Mutations at the Interface of an Antibody Fv and a YdcH Family Protein

The target is a YdcH family protein from Halopseudomonas; the sequence shown may be one domain of it.

Target sequence: MSAPHDICQDLNMTGEEMHERRKNDSELDELMTEYGDLDRRIVDAEKPTSAFISDEEMTAMKSQRLELKDRIMQRVESSQAGG

The binder is an antibody Fv with a heavy chain (HC) and a light chain (LC), each numbered sequentially from its first residue.

Starting design: VH: QVQLQESGPGLVKPSETLSLTCTVSGGSISYQIWSWIRQPPGKGLEWIGYISSSGRKNYNPSLKSRVTISVDTSKKQFSLKLSSVTAADTAVYYCARIIIWSGSAASDIWGQGTMVTVSS VL: QSALTQPASVSGSPGQSITISCTGTSSDVGGFKYVSWYQQHPGKAPKFMIYDFSKRESGVSNRFSGSKSGNTASLTISGLQAEDEADYYCSSYGDGYREAFGGGTKLTVL

Structure prediction before any mutation:
Amino acid sequence: MSAPHDICQDLNMTGEEMHERRKNDSELDELMTEYGDLDRRIVDAEKPTSAFISDEEMTAMKSQRLELKDRIMQRVESSQAGG
Amino acid sequence: QVQLQESGPGLVKPSETLSLTCTVSGGSISYQIWSWIRQPPGKGLEWIGYISSSGRKNYNPSLKSRVTISVDTSKKQFSLKLSSVTAADTAVYYCARIIIWSGSAASDIWGQGTMVTVSS
Amino acid sequence: QSALTQPASVSGSPGQSITISCTGTSSDVGGFKYVSWYQQHPGKAPKFMIYDFSKRESGVSNRFSGSKSGNTASLTISGLQAEDEADYYCSSYGDGYREAFGGGTKLTVL
Repeated sequence: MSAPHDICQDLNMTGEEMHERRKNDSELDELMTEYGDLDRRIVDAEKPTSAFISDEEMTAMKSQRLELKDRIMQRVESSQAGG
Repeated sequence: QVQLQESGPGLVKPSETLSLTCTVSGGSISYQIWSWIRQPPGKGLEWIGYISSSGRKNYNPSLKSRVTISVDTSKKQFSLKLSSVTAADTAVYYCARIIIWSGSAASDIWGQGTMVTVSS
Repeated sequence: QSALTQPASVSGSPGQSITISCTGTSSDVGGFKYVSWYQQHPGKAPKFMIYDFSKRESGVSNRFSGSKSGNTASLTISGLQAEDEADYYCSSYGDGYREAFGGGTKLTVL
């Protein structure tokens, strides 16, 4: 919740494997960057010292993060299948 | 592959604004995190700041009042402006990419660097 | 902001192993996370070598290894060679991708 989520655990892959795949897959690289940036925004917004953000805005960001995670998972599965 | 190249004047007068551009080739400038780092002659590396894929910015507190980082997506460039320069701002300036994954971050791609001298 | 502390210099003879330390605190750099190591030869840009304490970038010799104990990260270079003579920097990322660099270590190969 308050720390960055390790999406590579959910993909059963190492961070090293993800790093190498991103070098050769620009769509995956962009998705991973968007996911990481959004995740950091969520973590920052949950801090006691952060600027106010409505419950609706927080919910929207968390929903978007889940959508990005799903797209990342599908992109990885597609590349593994020879896509 | 993504490649980075710094450009801008090598000589800047005291009190003026240092202005540098980093040209991004071999990839999209959108959906990335771009940073600037500098290194005074014979000294270590100093982080200046970044601009994220969402347009968020963060700057080194010691430079924050003088720094602006921006992106021009149509030119595939991001830029650094450092105002009110002094001799202490003489350094090699690098642009770099921050890659993030799985609870990790690193500056994985660097430009070659460009020397900027602040002198009358 | 906490400083990452590195020794100013280390030296070794060809074939030996050397270790460069990088010590920080937990408070200013996101709990001493995302430590990376960079190699810089004179007149060149830093080269990305090690990330996340111990993971090697593609194309980096397995003579380079990284480790962590508490608030100290270590870069070990085994089988020291003349071309390893360079400056080495550690870095740590905190909240908001704020990067803190160590002061750098000059490695001399005797």

Structures and outcomes alike are computed; every change in binding reported here is a prediction, not a measurement.

1. The first candidate carries the mutations LC Y51T/D95E. Its predicted target engagement is greatly reduced relative to the running best, here the starting design, which is retained. In that design Y51, a framework residue beside CDR-L2, packs against target H19, while D95 in CDR-L3 forms a salt bridge with target K47. The model finds no reliable placement for either new side chain. E95 keeps the negative charge, so the loss of the aromatic ring at position 51 is perhaps the more serious change, but the pair is not separated.

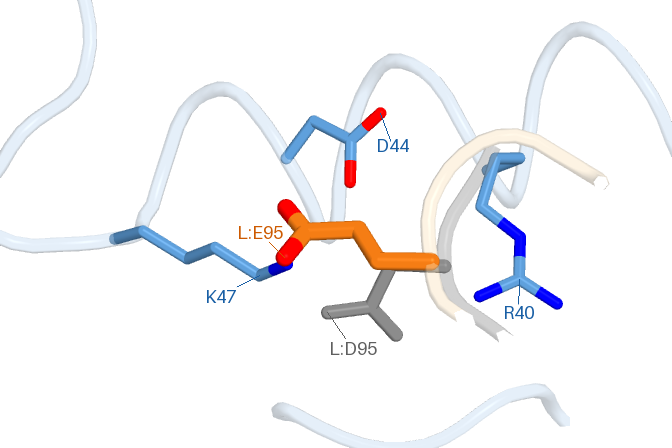
LC D95E laid onto the earlier design's pose, near target R40, D44 and K47, with the old side chain gray, the new one orange and the target residues blue. The close-ups each come from a single predicted structure, whose polar contacts are dashed; the text counts only contacts that most of the models share.

2. The next candidate combines LC Y34W/S58A. Its interface with the target is predicted to be worse than that of the running best, which stays the starting design. Y34 in CDR-L1 only grazes target P4, and S58 in CDR-L2 lies at the edge of target E20 and K23. The variant's contacts cannot be read with confidence. Alanine removes a hydroxyl next to two charged residues, which may contribute, but contacts this slight do not fully explain the result.

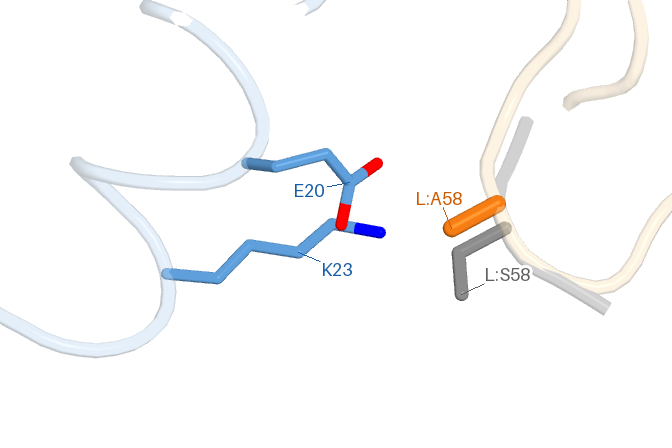
LC S58A beside target E20 and K23.

3. The third candidate is HC Y31L/S53R. The variant is predicted to bind less strongly, and the running best is unchanged. Y31 in CDR-H1 packs on target E30 and E34, whereas S53 in CDR-H2 comes close to target T33 and D37 without a firm contact. Neither replacement is placed dependably. R53 could in principle attract D37, so charge does not account for the loss; its much greater bulk may be hard to accommodate, though a contribution from L31 is not ruled out.

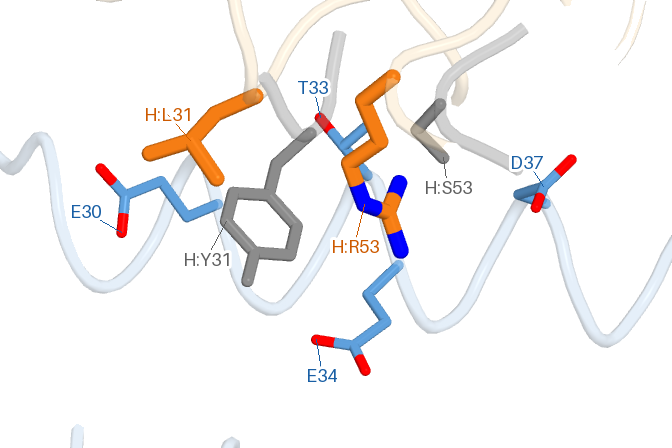
HC Y31L and S53R, with target E30, T33, E34 and D37.

4. Now HC R56K/R97I is computed against the running best, and the outcome is strongly negative for binding; the starting design is kept. R56 in CDR-H2 packs on target R41, despite the like charge, and pairs with target D44. R97 in CDR-H3 forms a salt bridge with target D29. The new contacts are unresolved. Lysine preserves the charge at 56, but isoleucine cannot pair with D29, so the loss at 97 is a plausible, though unisolated, cause.

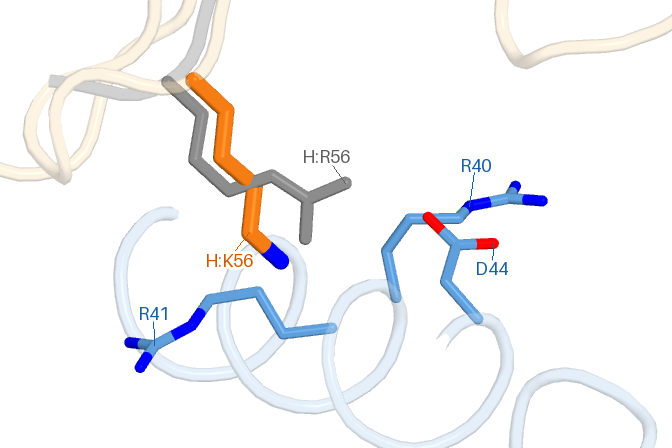
HC R56K laid onto the earlier design's pose, near target R40, R41 and D44.

5. This candidate changes two neighbors in CDR-H3, HC I99Y/I100V. Following these mutations, the modelled complex shows improved binding, and the candidate becomes the running best. I99 packs only on target R22; Y99 packs on both H19 and R22 and adds a hydrogen bond to H19. V100 keeps its backbone hydrogen bond to R22 and its packing on G36, but gives up T33. Elsewhere, HC S54 loses its hydrogen bond to target D37. The larger, aromatic and partly polar side chain at 99 likely outweighs these losses.

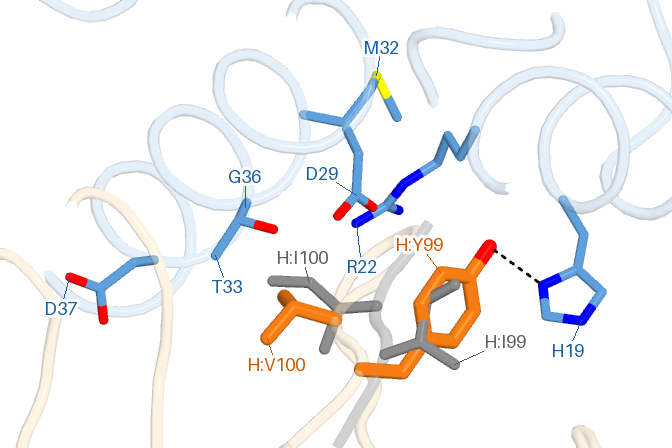
HC I99Y and I100V, with target H19, R22, D29, M32, T33, G36 and D37.

6. Four mutations are made together on the new running best: HC S52H/V100W/G103I with LC Y51K. Predicted target engagement is greatly reduced relative to the running best, which is retained. HC V100 rests against target G36, G103 lies near target P4 and R40, and LC Y51 packs on target H19; HC S52 has no steady contact. No replacement can be positioned confidently. Tryptophan and isoleucine add considerable bulk to the CDR-H3 loop, which may disrupt the fit, but no single mutation can be blamed.

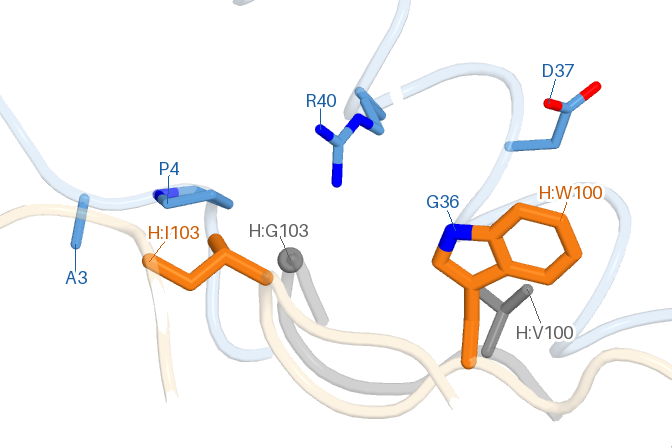
HC V100W and G103I laid onto the earlier design's pose, near target A3, P4, G36, D37 and R40.

7. Next comes HC Y31V/Y99W. The interface is predicted to be about equal to that of the running best, which is not replaced. V31 still packs on target E34 but no longer on E30. At 99, the hydrogen bond to target H19 disappears, while W99 packs on H19, R22 and K23 and gains a hydrogen bond to D29. The broad aromatic surface of tryptophan probably compensates for what is lost at the two positions.

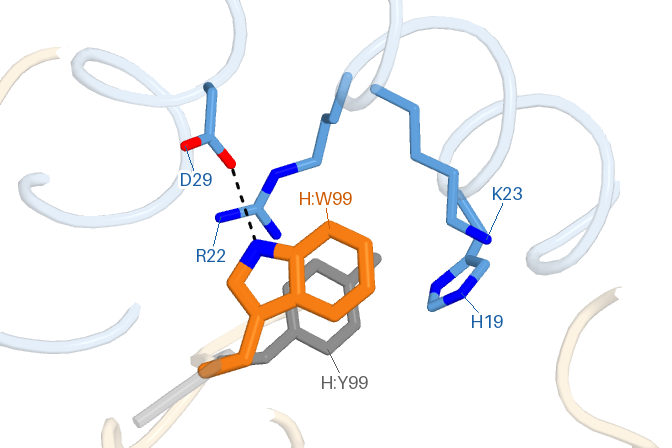
HC Y99W, with target H19, R22, K23 and D29.

8. The mutations here are HC S30D/S102R and LC E57Q/Y93V. The variant is predicted to bind far less strongly, so the running best stands. HC S30 lies near target E30; HC S102 contacts target D6 through packing and a hydrogen bond. LC E57 packs on and hydrogen-bonds to target H19 and pairs with K23, and LC Y93 packs on and hydrogen-bonds to R40. The altered contacts are not defined. D30 would bring negative charge toward target E30, one likely penalty among four inseparable changes.

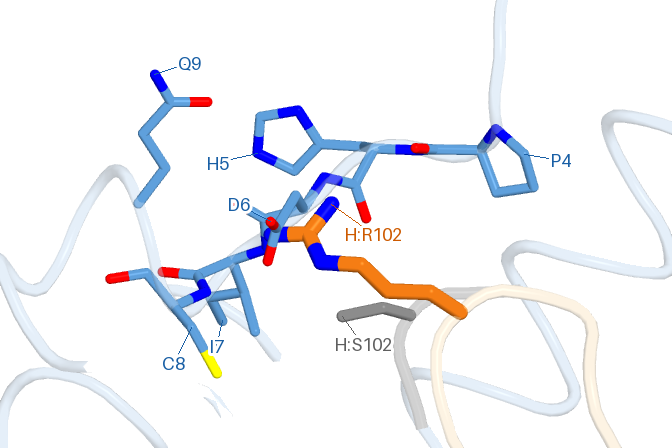
HC S102R laid onto the earlier design's pose, near target P4, H5, D6, I7, C8 and Q9.

9. HC S53D/Y99V is computed against the running best with a strongly negative outcome for binding, and it is not carried forward. Position 53 makes no steady target contact before or after the change, so its contacts offer no explanation. At 99, the tyrosine's packing on target H19 and R22 and its hydrogen bond to H19 give way to a valine that scarcely reaches either residue. A short aliphatic side chain probably cannot cover the surface that the aromatic ring does.

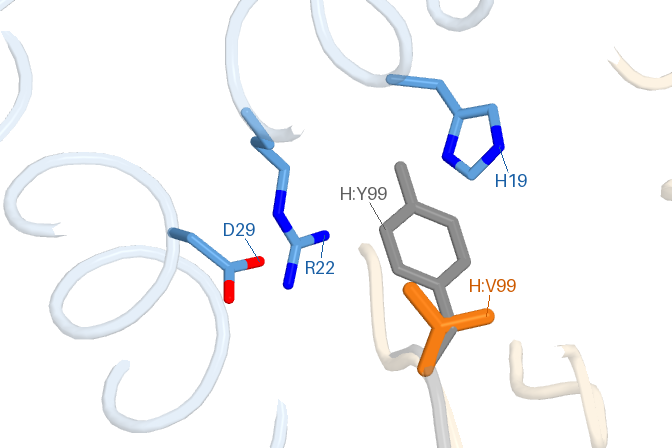
HC Y99V, with target H19, R22 and D29.

10. This candidate joins HC I33T with LC S58A. Following the mutations, the modelled complex shows severely impaired binding, and the running best remains. HC I33 in CDR-H1 packs on target T33 and D37. LC S58 now makes hydrogen bonds to target E20 and K23, firmer contacts than it had in the starting design. The variant's own contacts are uncertain. Alanine's side chain cannot form those hydrogen bonds, and threonine is less hydrophobic than isoleucine; either change could contribute.

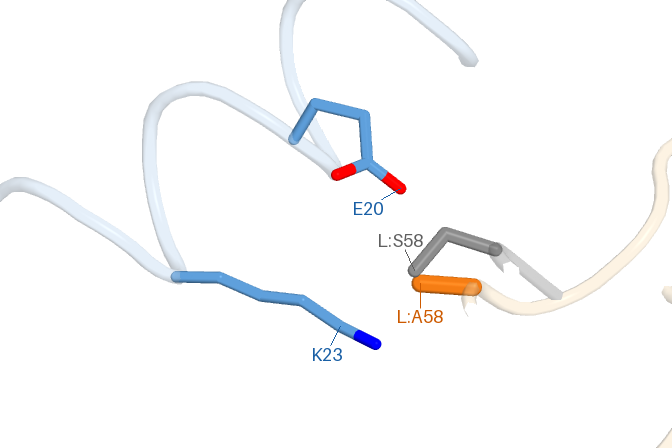
LC S58A, paired here with HC I33T, beside target E20 and K23.

11. Four positions change at once: HC Q32S/Y99L and LC S58N/D95K. Predicted target engagement falls far below that of the running best, which is kept. HC Q32 hydrogen-bonds to target D29, HC Y99 engages H19 and R22, and LC S58 hydrogen-bonds to E20 and K23. LC D95 pairs with R40 and K47, although it also lies near the like-charged D44. No trustworthy new contacts emerge. K95 would set positive charge against R40 and K47, a likely source of repulsion, but not an isolated one.

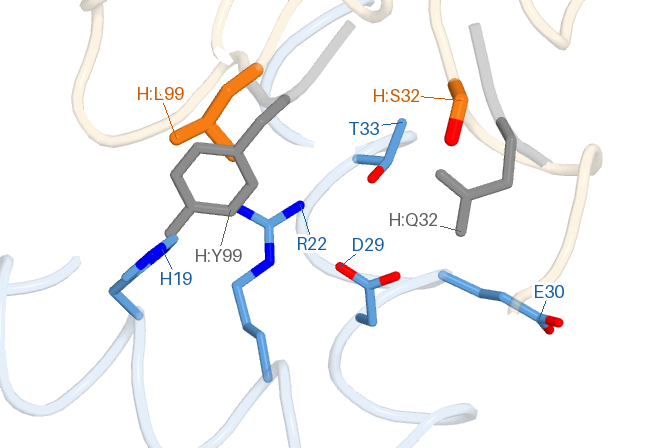
HC Q32S and Y99L, with target H19, R22, D29, E30 and T33.

12. The candidate HC S53R/Y99I is predicted to have a much worse interface than the running best, which holds its place. It restores the isoleucine that the starting design carries at 99, but beside V100 and together with R53. S53 has no steady contact to lose; Y99 has its packing on target H19 and R22 and its hydrogen bond to H19. The replacements are not placed reliably. Isoleucine lacks both the ring and the polar group of tyrosine, which may explain part of the drop.

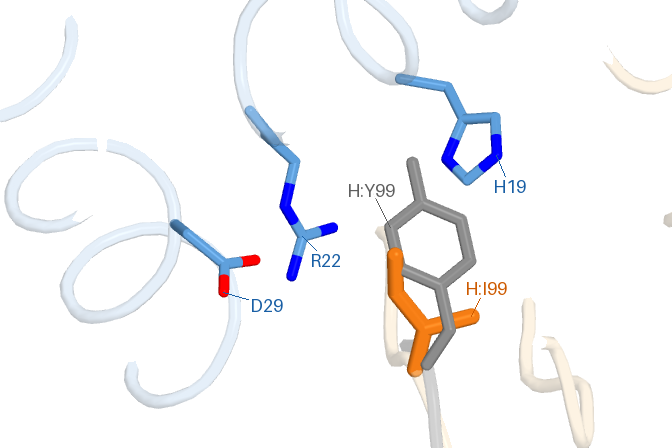
HC Y99I, with target H19, R22 and D29.

13. Here the mutations are HC V100Q/S102A and LC E57F/Y97L. The variant is predicted to bind far less strongly, and the running best is unchanged. HC V100 packs on target G36, HC S102 hydrogen-bonds to D6, and LC E57 engages H19 and K23. LC Y97 in CDR-L3 packs on target D37 and R40 and hydrogen-bonds to D37. The resulting contacts are unclear. The side chains of A102 and L97 cannot make the polar contacts they replace, a reasonable but unisolated explanation.

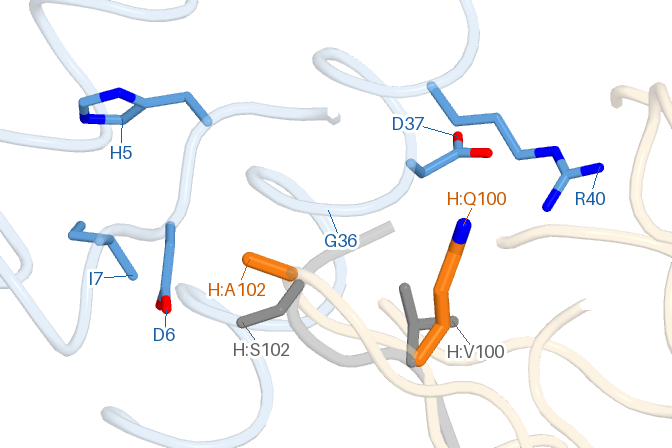
HC V100Q and S102A laid onto the earlier design's pose, near target H5, D6, I7, G36, D37 and R40.

14. HC S52T/Y99R is computed against the running best, and the outcome is strongly negative for binding; the candidate is set aside. S52 makes no steady contact, so attention turns to 99, where tyrosine packs on target H19 and R22 and hydrogen-bonds to H19. The model gives no dependable position for R99. Although acidic D29 is nearby, arginine would place a positive charge beside target R22, and repulsion there may outweigh any attraction.

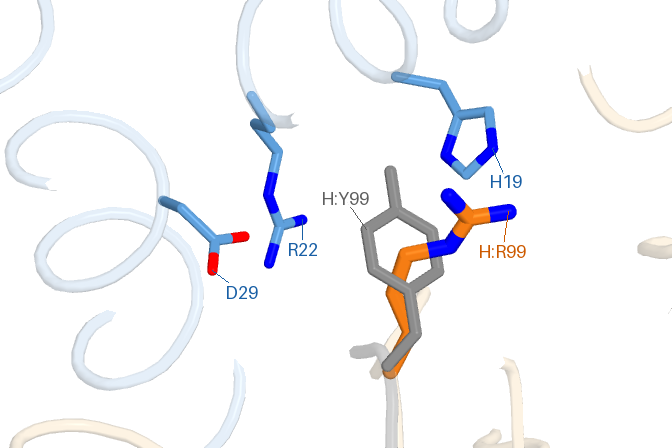
HC Y99R laid onto the earlier design's pose, near target H19, R22 and D29.

15. This candidate alters CDR-L3 twice, LC Y93F/D95S. Following the mutations, the modelled complex shows essentially unchanged binding, and the running best is retained. F93 loses the packing and hydrogen bond that Y93 makes with target R40. S95 gives up the salt bridges to R40 and K47 and is left only near them and D44. Removing the aspartate also removes its like-charge proximity to D44, which may offset part of the cost.

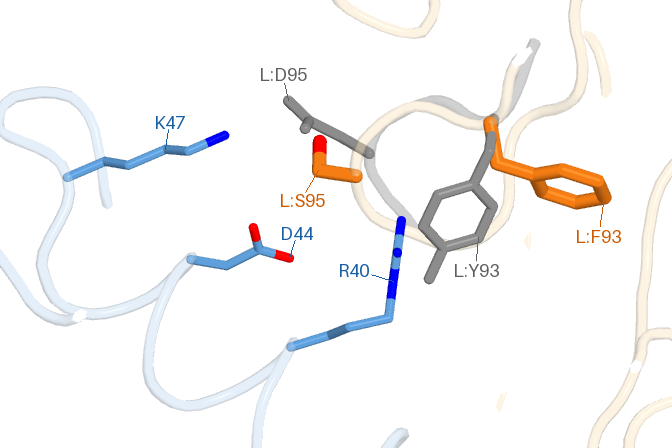
LC Y93F and D95S, with target R40, D44 and K47.

16. The mutations are HC Y31F/W101Y and LC F32Y/E57P. Predicted target engagement is improved relative to the running best, and this candidate takes its place. F31 keeps the packing on target E30 and E34. Y101 replaces a marginal approach to R22 with a hydrogen bond to D6 and packing on C8 and M18. P57 retains packing on H19 but loses the hydrogen bond there and the salt bridge to K23; LC position 32 makes no steady contact. HC Y99 also loses its hydrogen bond to H19, while LC Y51 exchanges packing on H19 for a hydrogen bond to the backbone of G15. The new contacts of Y101 are a likely contributor, though the four mutations are not separated.

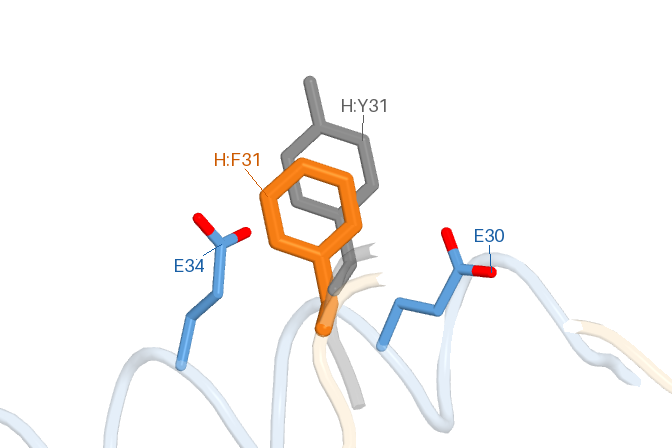
HC Y31F, with target E30 and E34.

17. LC G30E/Y93T is built on that design. Its interface is predicted to be better than that of the running best, and it is carried forward. G30 in CDR-L1 comes near target K47, but E30 shows no steady contact; position 93 stays at the margin of target R40 with either side chain. These contacts do not explain the gain, and the two mutations are not tested apart.

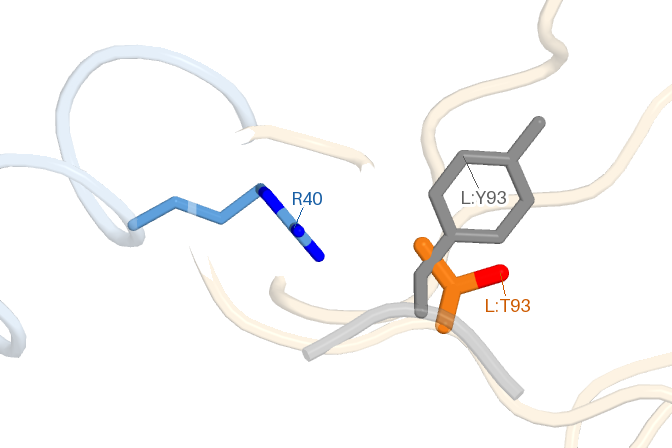
LC Y93T, with target R40.

This last candidate is the overall best, predicted to bind far better than the starting design, with moderate confidence in its modelled interface. It carries HC Y31F/I99Y/I100V/W101Y and LC G30E/F32Y/E57P/Y93T.

Final design: VH: QVQLQESGPGLVKPSETLSLTCTVSGGSISFQIWSWIRQPPGKGLEWIGYISSSGRKNYNPSLKSRVTISVDTSKKQFSLKLSSVTAADTAVYYCARIYVYSGSAASDIWGQGTMVTVSS VL: QSALTQPASVSGSPGQSITISCTGTSSDVEGYKYVSWYQQHPGKAPKFMIYDFSKRPSGVSNRFSGSKSGNTASLTISGLQAEDEADYYCSSTGDGYREAFGGGTKLTVL

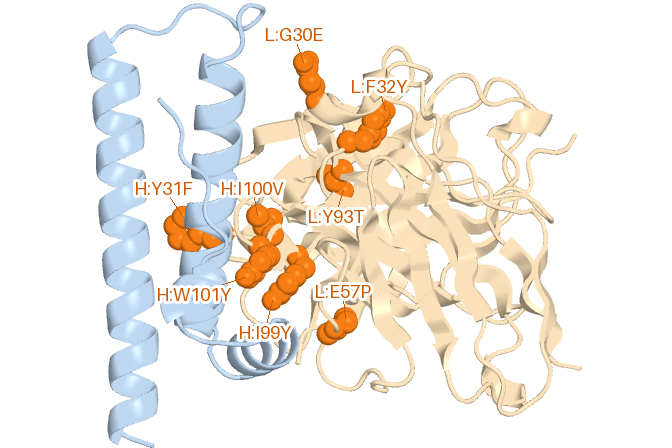
The whole final complex, with the target pale blue, the binder pale orange and the side chains that differ from the start shown as orange spheres.

What this target wants from a binder, as far as the predictions go, is an aromatic and polar surface with well-placed charge. HC 99 gives the clearest signal: tyrosine or tryptophan is favored over target H19 and R22, while valine, leucine, isoleucine and arginine all appear in losing candidates, always with other mutations. Nearby, the predictions favor a compact HC V100 against T33 and G36, and a tyrosine at HC 101 that reaches D6, C8 and M18.

The acidic target residues call for partners of the right kind. HC R97 and Q32 both engage D29, and HC R56 pairs with D37 in the final model, so keeping them is prudent. HC 31 can be tyrosine or phenylalanine over E30 and E34; valine is tolerated alongside W99. Acidic residues near E30 are best avoided, and HC 53 is safer left as serine, since arginine and aspartate there appear only in losing combinations.

On the light chain, the predictions favor keeping S58, which hydrogen-bonds to H19, E20 and K23, and Y51, which contacts G15. Y97 is worth keeping for D37 and R40. D95 suits K47, yet serine is tolerated there alongside F93, whereas lysine risks repulsion. Position 57 accepts proline against H19, and position 93 seems permissive, with phenylalanine and threonine both appearing in candidates that hold or gain. Because most mutations were tested in company, these preferences are guides for further single-mutation tests, not settled rules.